# Mutating a minibinder against a Leptospiraceae anti-sigma factor antagonist

The starting design is a 65-residue minibinder with three helices, modelled against an anti-sigma factor antagonist from a Leptospiraceae bacterium. The structures here are computed, and the effects on binding, however plausible, are only predictions.

Target: MSSDFNEEAEILSVVIQSGELLAIRLNEDLKMENAPEFFEGFQQALEDTHSTVVVDFSRIRFVDSSGVGILLKCAHSIRNRGGRFRILGLSRALLSVFKLAGLLKIFEVMENEQAQKEYPALFE

Starting design: SYKNMSKEELWKKFQEAAKEYKKVKKKYPDDPELLFGYAGRMLVLLDYLDSEDAYDLFYDVVESD

Predicted structure:
């Protein structure tokens, strides 16, 4: 039953928030309707000690232009303080769209095999 | 809206979106924001179609120049 309509429908989960690393996972496709919620959650999870932010896309299949805009805003804020903003877990279809949009140079997008090696905890 | 469409209607819209992407890519090859929008329309339809033929067409269009 819908008892959960009063509970948080988390757009993101904080998977790792330790030392210099913030790893978050998207739980819903990132679109105009929830992009502000994602940004707010990102800002609340981000700490001054975080120098690498990783966003795990393994649960989602679509991002619209507003979602990309919010991701760019997040990436820009991290890089302005000397940090890294990485994306992993993209489906092949979504990766192809990111590639044609030139987003692979803007977001440090990791291949799934490399992401598994560097961040195995996100895959377990 | 798409959830109420037949597979034939979705396939037609997907082919139209693919045609539009090719046209825009040819005319504005250096406009990644515009290309993202047109590719995104295909991606949404691809999710509803969820067929091998749709994925084949998508990659033929999006991953080739």
């Amino acid at each position: 039953m819908s008892s959960d309509f009063n509970e948080e429908a988390e757009i993101l989960s904080v998977v790792i928030q330790s030392g210099e690393l913030l790893a978050i996972r998207l739980n819903e496709d990132l679109k105009m309707e929830n992009a502000p919620e994602f940004f707010e959650g990102f800002q609340q999870a981000l700490e001054d000690t975080h120098s690498t932010v990783v966003v795990d896309f393994s649960r989602i299949r679509f991002v619209d232009s507003s979602g990309v805009g919010i991701l760019l805003k997040c990436a820009h804020s991290i890089r302005n303080r000397g940090g890294r903003f990485r994306i992993l877990g993209l489906s092949r279809a979504l990766l192809s769209v990111f590639k044609l949009a030139g987003l692979l140079k803007i977001f440090e997008v990791m291949e799934n095999e490399q992401a598994q090696k560097e961040y195995p905890a996100l895959f377990e | 809206s798409y959830k109420n469409m037949s597979k034939e209607e979705l396939w037609k819209k997907f082919q139209e979106a693919a045609k539009e992407y090719k046209k825009v890519k040819k005319k504005y090859p250096d406009d990644p924001e515009l290309l993202f929008g047109y590719a995104g329309r295909m991606l949404v339809l691809l999710d509803y179609l969820d067929s091998e033929d749709a994925y084949d067409l998508f990659y033929d269009v999006v991953e080739s120049d």

Helix 2 of the binder lies across a largely nonpolar surface. Its Phe36 rests against target Asp64, Ser65, Val68, Val97, Ala101 and Leu103, with binder Pro32, Ala39, Leu43 and Val44 extending the contact and Asp47 forming a salt bridge to target Arg61. On helix 3, Phe58 and Tyr59 meet target Ala93, and Glu63 pairs with target Arg92. Binder Tyr21 and Val62 both touch target Leu100.

All mutations are in the binder. Each mutant is built from and compared with the current lead, the best design so far, which at first is the starting design.

## Phe36Val

Phe36Val is expected to reduce affinity. The smaller side chain on helix 2 still reaches target Val68 and Val97, but lets go of Asp64, Ser65, Ala101 and Leu103. In this starting arrangement, nothing seems to make up for the surface the ring covered.

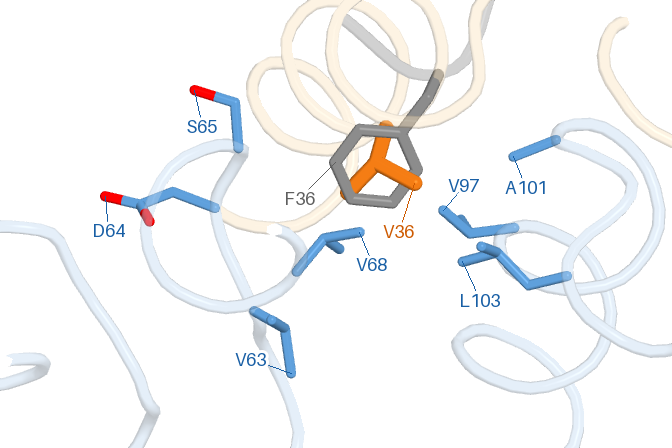
Phe36Val near target Ser65, Val68, Val97 and Ala101, with the old side chain gray, the new one orange and target residues blue. Here and below, any dashes link polar atoms that lie close in one sampled model; some don't hold up in repeat predictions, and the text doesn't count them.

## Lys22Arg + Phe36Ala

A large drop in affinity is predicted for Lys22Arg + Phe36Ala, which cannot be placed reliably on the target. Lys22, on helix 1, has no lasting target contact in the lead. Cutting Phe36 back to a methyl group is the likelier cause, although the two mutations are not separated.

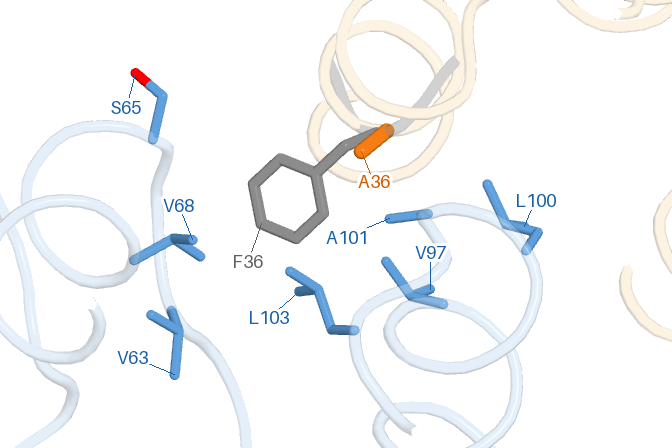
Phe36Ala overlaid on the parent's pose, near target Val68, Val97, Ala101 and Leu103.

## Tyr55Phe + Tyr59Asn

Together, Tyr55Phe + Tyr59Asn are expected to reduce affinity sharply, and the binding geometry becomes uncertain. On helix 3, Tyr55 only grazes target Ala93, while Tyr59 lies against Arg92 and Ala93 and hydrogen-bonds to the Ala93 backbone. Asparagine may be too short to replace that ring, but the lost Tyr55 hydroxyl could also matter.

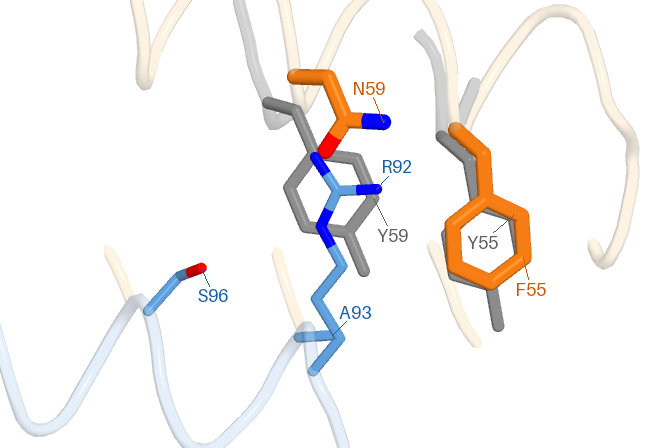
Tyr55Phe + Tyr59Asn overlaid on the parent's pose, beside target Arg92, Ala93 and Ser96.

## Leu35Phe

Leu35Phe is expected to reduce affinity greatly, leaving no dependable model of the complex. Leu35, on helix 2, merely brushes target Leu100, so its contacts explain little. Its shape may matter for how the binder's own helices fit together.

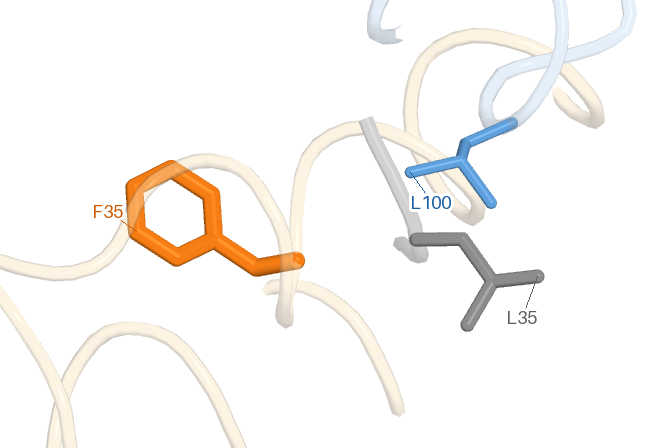
Leu35Phe beside target Leu100.

## Leu35Ile

Predicted affinity also falls steeply with Leu35Ile, again without a reliable pose. Isoleucine matches leucine in size but branches closer to the backbone. Taken with the phenylalanine result, this suggests that hydrophobicity alone is not enough at this spot next to target Leu100.

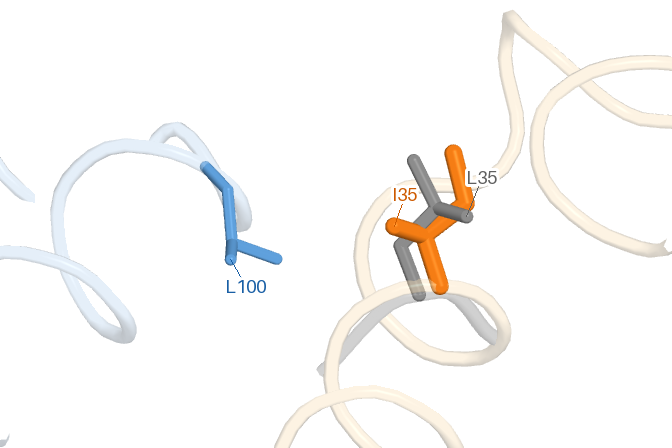
Leu35Ile overlaid on the parent's pose, beside target Leu100.

## Phe36Ile

For Phe36Ile, the expectation is much lower affinity and an unsettled placement. Isoleucine removes the flat ring that spans target Val68, Val97 and Leu103. Lost volume cannot be the whole explanation, since the smaller valine is predicted to do less harm.

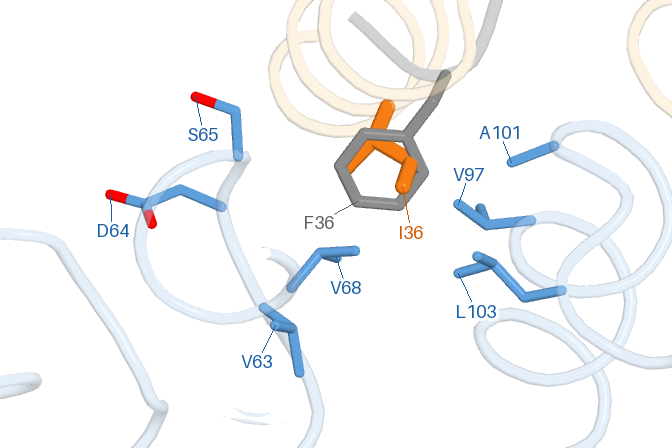
Phe36Ile among target Ser65, Val68, Val97, Ala101 and Leu103.

## Leu46Glu

Leu46Glu is expected to enhance affinity greatly. Leu46, on helix 2, just touches target Ala93, and the glutamate makes no persistent target contact. Instead, the binder shifts. Its Tyr21 gains a hydrogen bond to the backbone of target Leu100, and its Glu33 gains one to the backbone of Gly69. Binder Pro32 moves from target Ala101 to Leu103, while binder Leu43 leaves target Phe62 and Leu94.

The benefit appears indirect: a charge at the edge of a nonpolar interface may favor a different seating. This mutant becomes the current lead.

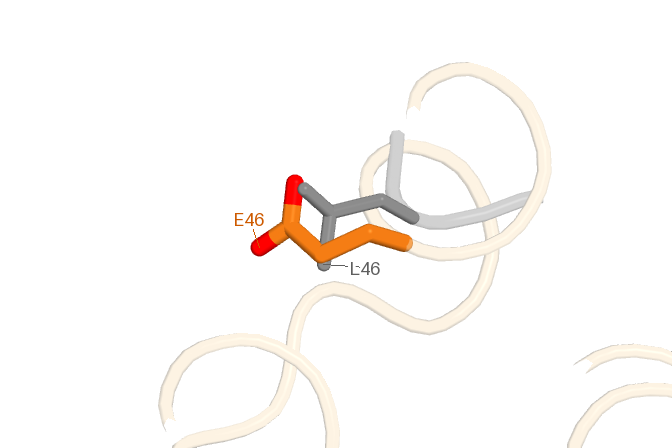
Leu46Glu with the parent overlaid on the mutant's pose, where no target residue is close enough to be drawn.

## Glu63Asp

Shortening this helix 3 side chain with Glu63Asp is expected to reduce affinity severely, and no trustworthy pose emerges. In the shifted lead, Glu63 only skims target Lys99. Aspartate keeps the charge but has less reach and suits a helix less well, either of which might contribute.

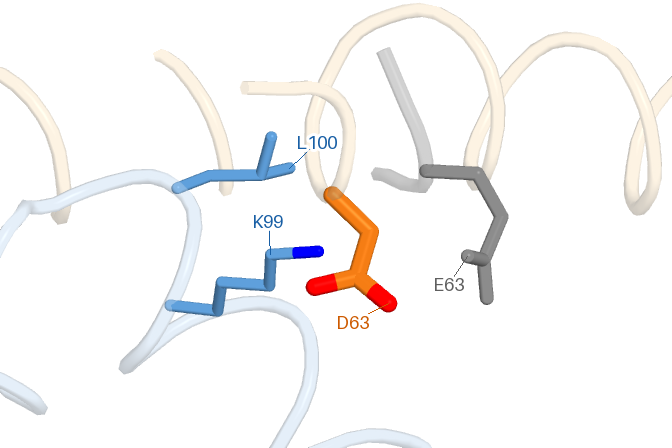
Glu63Asp overlaid on the parent's pose, near target Lys99 and Leu100.

## Tyr59Glu + Val62Leu

The pair Tyr59Glu + Val62Leu is expected to reduce affinity. Binder Tyr59 lies against target Arg92, whereas the glutamate only grazes Lys99. Binder Val62 contacts target Ser96 and Leu100 and hydrogen-bonds through its backbone to Lys99. Leucine touches Lys99 and Leu100 but lacks that bond, and binder Asp65 also leaves target Leu100.

Binder Leu43 regains target Phe62 and Leu94, and binder Asp47 pairs with target Arg61, apparently too little to offset the losses around helix 3.

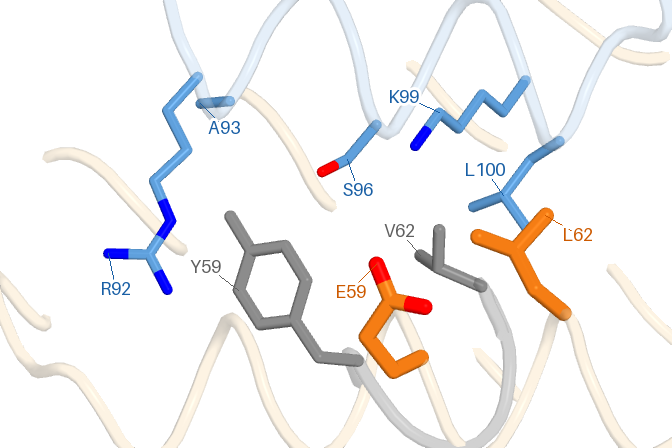
Tyr59Glu + Val62Leu near target Arg92, Ser96, Lys99 and Leu100.

## Lys25His + Asp30Ala

Much weaker binding is predicted for Lys25His + Asp30Ala, whose position on the target is unresolved. Lys25, on helix 1, lightly touches target Leu100, and Asp30, in the following loop, has no stable target contact. These sparse contacts do not explain the result.

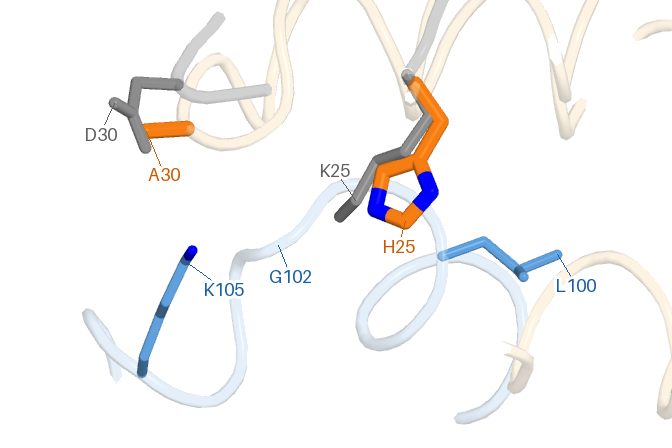
Lys25His + Asp30Ala overlaid on the parent's pose, near target Leu100, Gly102 and Lys105.

## Val62Leu

On its own, Val62Leu is expected to reduce affinity by a wide margin. Leucine keeps the contacts with target Ser96 and Leu100, but the backbone hydrogen bond to Lys99 disappears. Binder Tyr59 loses target Arg92, and binder Asp65 loses target Leu100. Both mutants carrying this leucine lack the backbone bond, suggesting that the longer side chain keeps the end of helix 3 from seating properly.

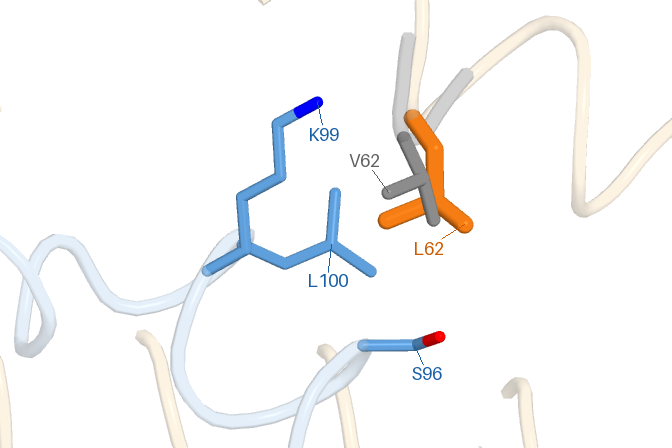
Val62Leu against target Ser96, Lys99 and Leu100.

## Phe36Leu

Phe36Leu brings a large expected loss of affinity and no reliable pose. In the current lead, Phe36 sits among target Val63, Asp64, Val68, Val97, Phe98, Ala101 and Leu103. Leucine is similarly nonpolar, but its forked shape may fit this pocket poorly.

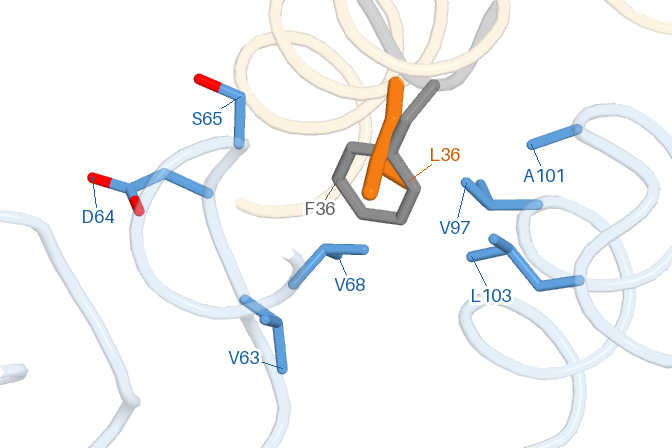
Phe36Leu among target Val63, Val68, Val97, Ala101 and Leu103.

## Leu43Ile

Leu43Ile is expected to reduce affinity markedly, with the binder's placement left in doubt. Leu43, on helix 2, rests on target Ala93 and Val97. Moving the branch toward the backbone may spoil that fit or crowd the helix.

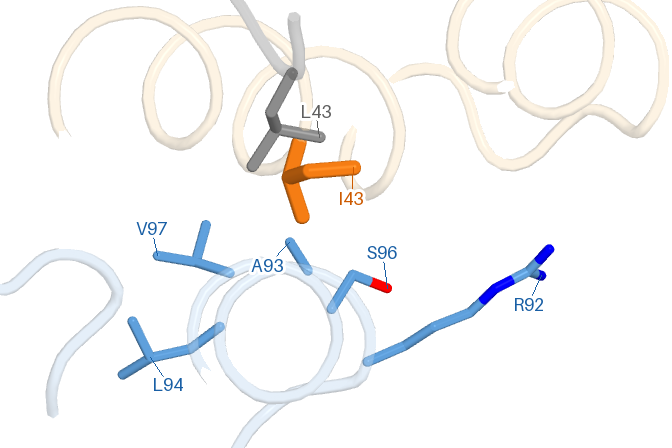
Leu43Ile near target Ala93, Leu94 and Val97.

## Glu63Ile

With Glu63Ile, predicted affinity drops far below the lead's, and the pose is uncertain. Isoleucine removes the negative charge near target Lys99, but aspartate keeps it and also fares badly. Glutamate's combination of length, charge and helix preference may count, though its faint contact cannot settle the matter.

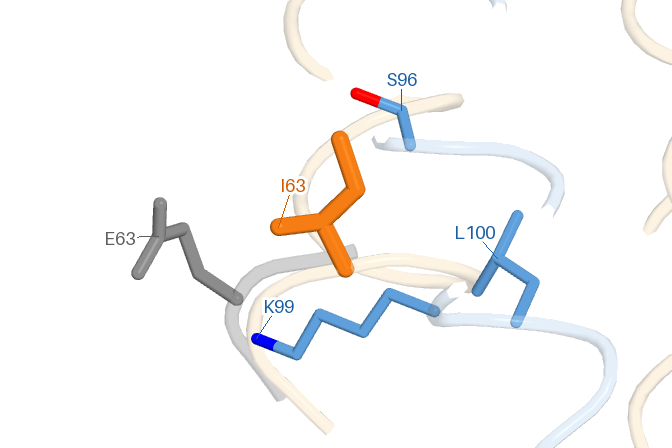
Glu63Ile overlaid on the parent's pose, near target Ser96, Lys99 and Leu100.

## Phe36Thr + Asp65Glu

Phe36Thr + Asp65Glu is expected to reduce affinity substantially and yields no convincing placement. Threonine brings a hydroxyl to the mostly nonpolar pocket by target Val68 and Val97. Glutamate lengthens the binder's terminal residue, which rests on target Leu100. Either change could be responsible.

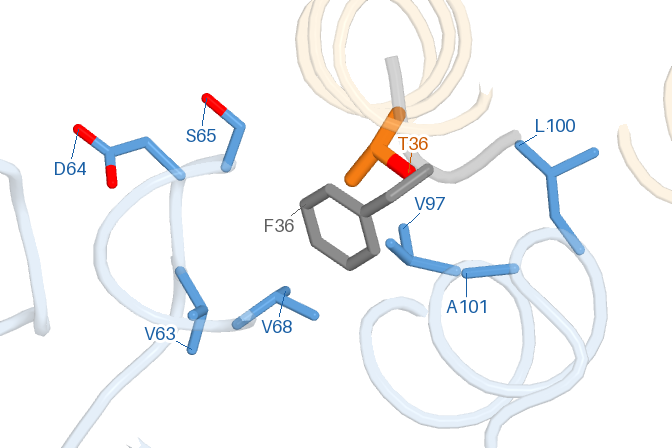
Phe36Thr near target Val63, Val68, Val97 and Ala101.

## Gly40Asn

Gly40Asn is expected to enhance affinity. Gly40, on helix 2, barely reaches target Val97, while asparagine adds light contacts with the target's loop residues Phe62 and Val63. Binder Glu33 loses its hydrogen bond to target Gly69, and Phe36 loses target Leu103.

The new side chain may fill a gap beside the loop, and replacing glycine may steady the helix. This mutant becomes the current lead, carrying Leu46Glu and Gly40Asn.

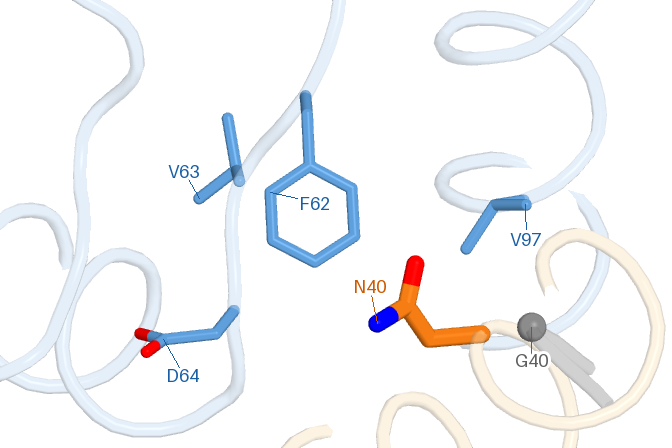
Gly40Asn beside target Phe62, Val63, Asp64 and Val97.

## Phe58Val

A steep decline in affinity is expected from Phe58Val. The ring on helix 3 covers target Ser96 and Leu100, while valine keeps no consistent target contact. Binder Leu43 picks up those residues, but binder Glu33, Phe36 and Ala39 lose target Leu72, Ser65 and Val97, respectively. The ring seems to support the seating of helix 2 as well.

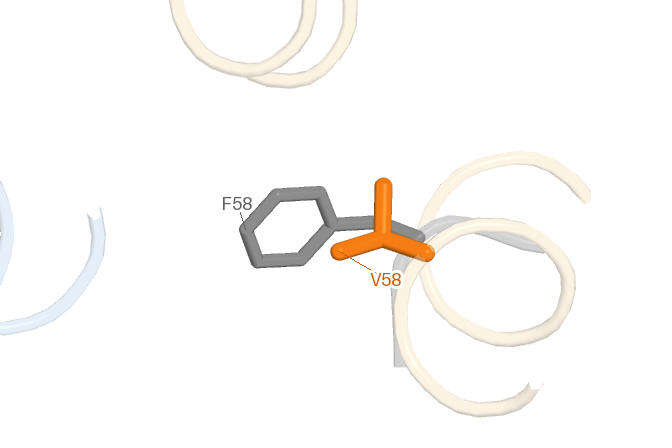
Phe58Val with the parent overlaid on the mutant's pose, where no target residue is close enough to be drawn.

## Tyr21Leu + Leu43Phe

Combining Tyr21Leu + Leu43Phe is expected to reduce affinity. Leucine at position 21 still touches target Leu100 but cannot make tyrosine's hydrogen bond to its backbone. Phenylalanine at position 43 keeps target Ala93 and trades Val97 for Phe62 and Leu94.

Among other changes, binder Asn40 gains a hydrogen bond to the backbone of target Val63, while binder Pro32, Phe36 and Ala39 lose target Ile106, Ala101 and Leu100, respectively. The missing tyrosine bond is a plausible cost, but neither mutation is tested alone.

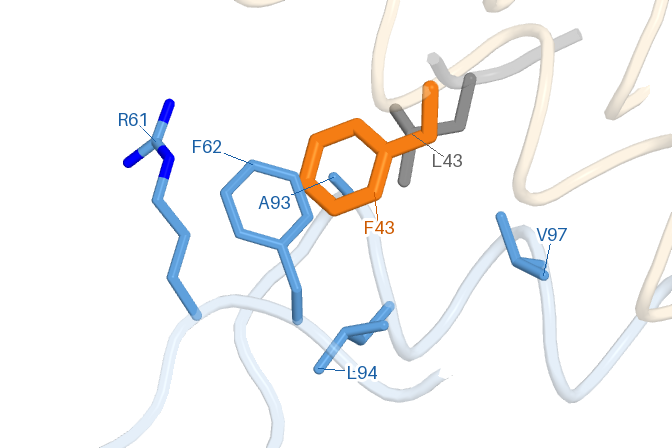
Leu43Phe near target Phe62, Ala93, Leu94 and Val97.

## Phe36Val + Tyr48Leu

Phe36Val + Tyr48Leu is expected to enhance affinity. Valine keeps target Ser65, Val68 and Ala101 but gives up Val63, Asp64, Val97 and Phe98. Position 48, on helix 2, has no sustained target contact before or after. Binder Asn40 now lies against target Phe62 and hydrogen-bonds to the Val63 backbone. Binder Glu33 moves from target Leu72 to Val68, and Pro32 leaves target Ile106.

Phe36Val alone is unfavorable in the starting design. Here it may give Asn40 room to approach the loop, or Tyr48Leu may help from within the binder, so neither mutation can take sole credit. Both are carried forward.

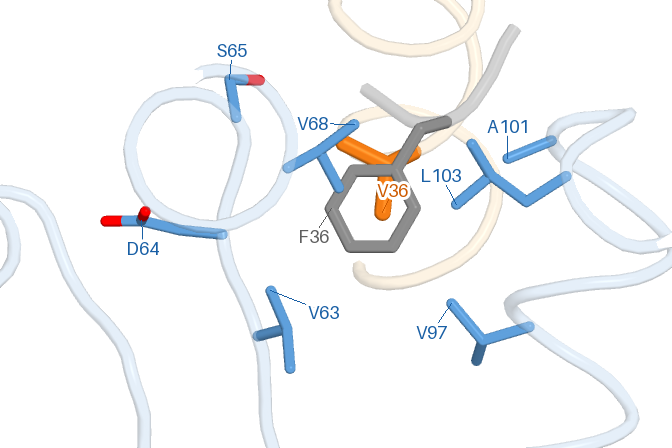
Phe36Val among target Ser65, Val68, Val97 and Ala101.

## The resulting design

The best design overall is Phe36Val + Gly40Asn + Leu46Glu + Tyr48Leu. It has a confidently modelled interface and is predicted to bind far better than the starting design.

Final design: SYKNMSKEELWKKFQEAAKEYKKVKKKYPDDPELLVGYANRMLVLEDLLDSEDAYDLFYDVVESD

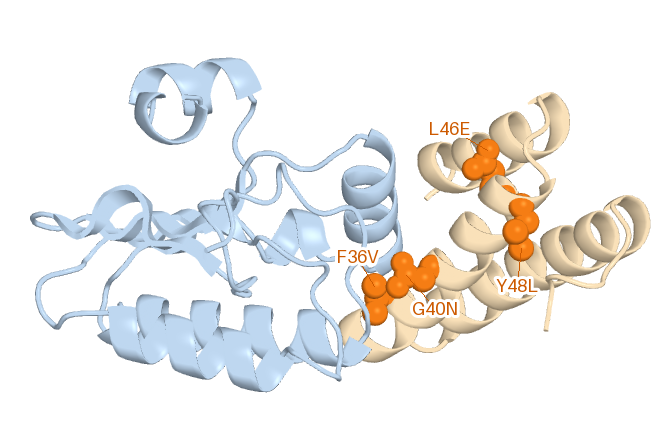
The final complex, with the target pale blue, the binder pale orange and side chains that differ from the start as orange spheres.

## What this target wants

The predictions favor nonpolar cover over the target's helical stretch from Ala93 to Leu103. Binder Ala39, Phe58 and Val62 gather around target Leu100, with Tyr21 bonding to its backbone. Position 58 favors a large ring, and position 62 a compact valine that preserves the backbone bond to target Lys99. Leucine is preferred at 35, by target Ala101, and at 43, over Ala93 and Val97.

At the margins, the models favor polar groups: binder Asn40 at the backbone of target Val63, and binder Tyr55 and Tyr59 beside target Arg92. Glutamate is favored at 46 and 63 despite little direct contact. Position 36, facing target Val68 and Ala101, depends on context. Phenylalanine is preferred at the start, while valine serves well alongside Asn40, Glu46 and Leu48.

The predictions argue against shrinking the helix 3 rings, lengthening Val62, or treating leucine, isoleucine and phenylalanine as interchangeable. Even residues that hardly touch the target can change how the whole binder is predicted to sit.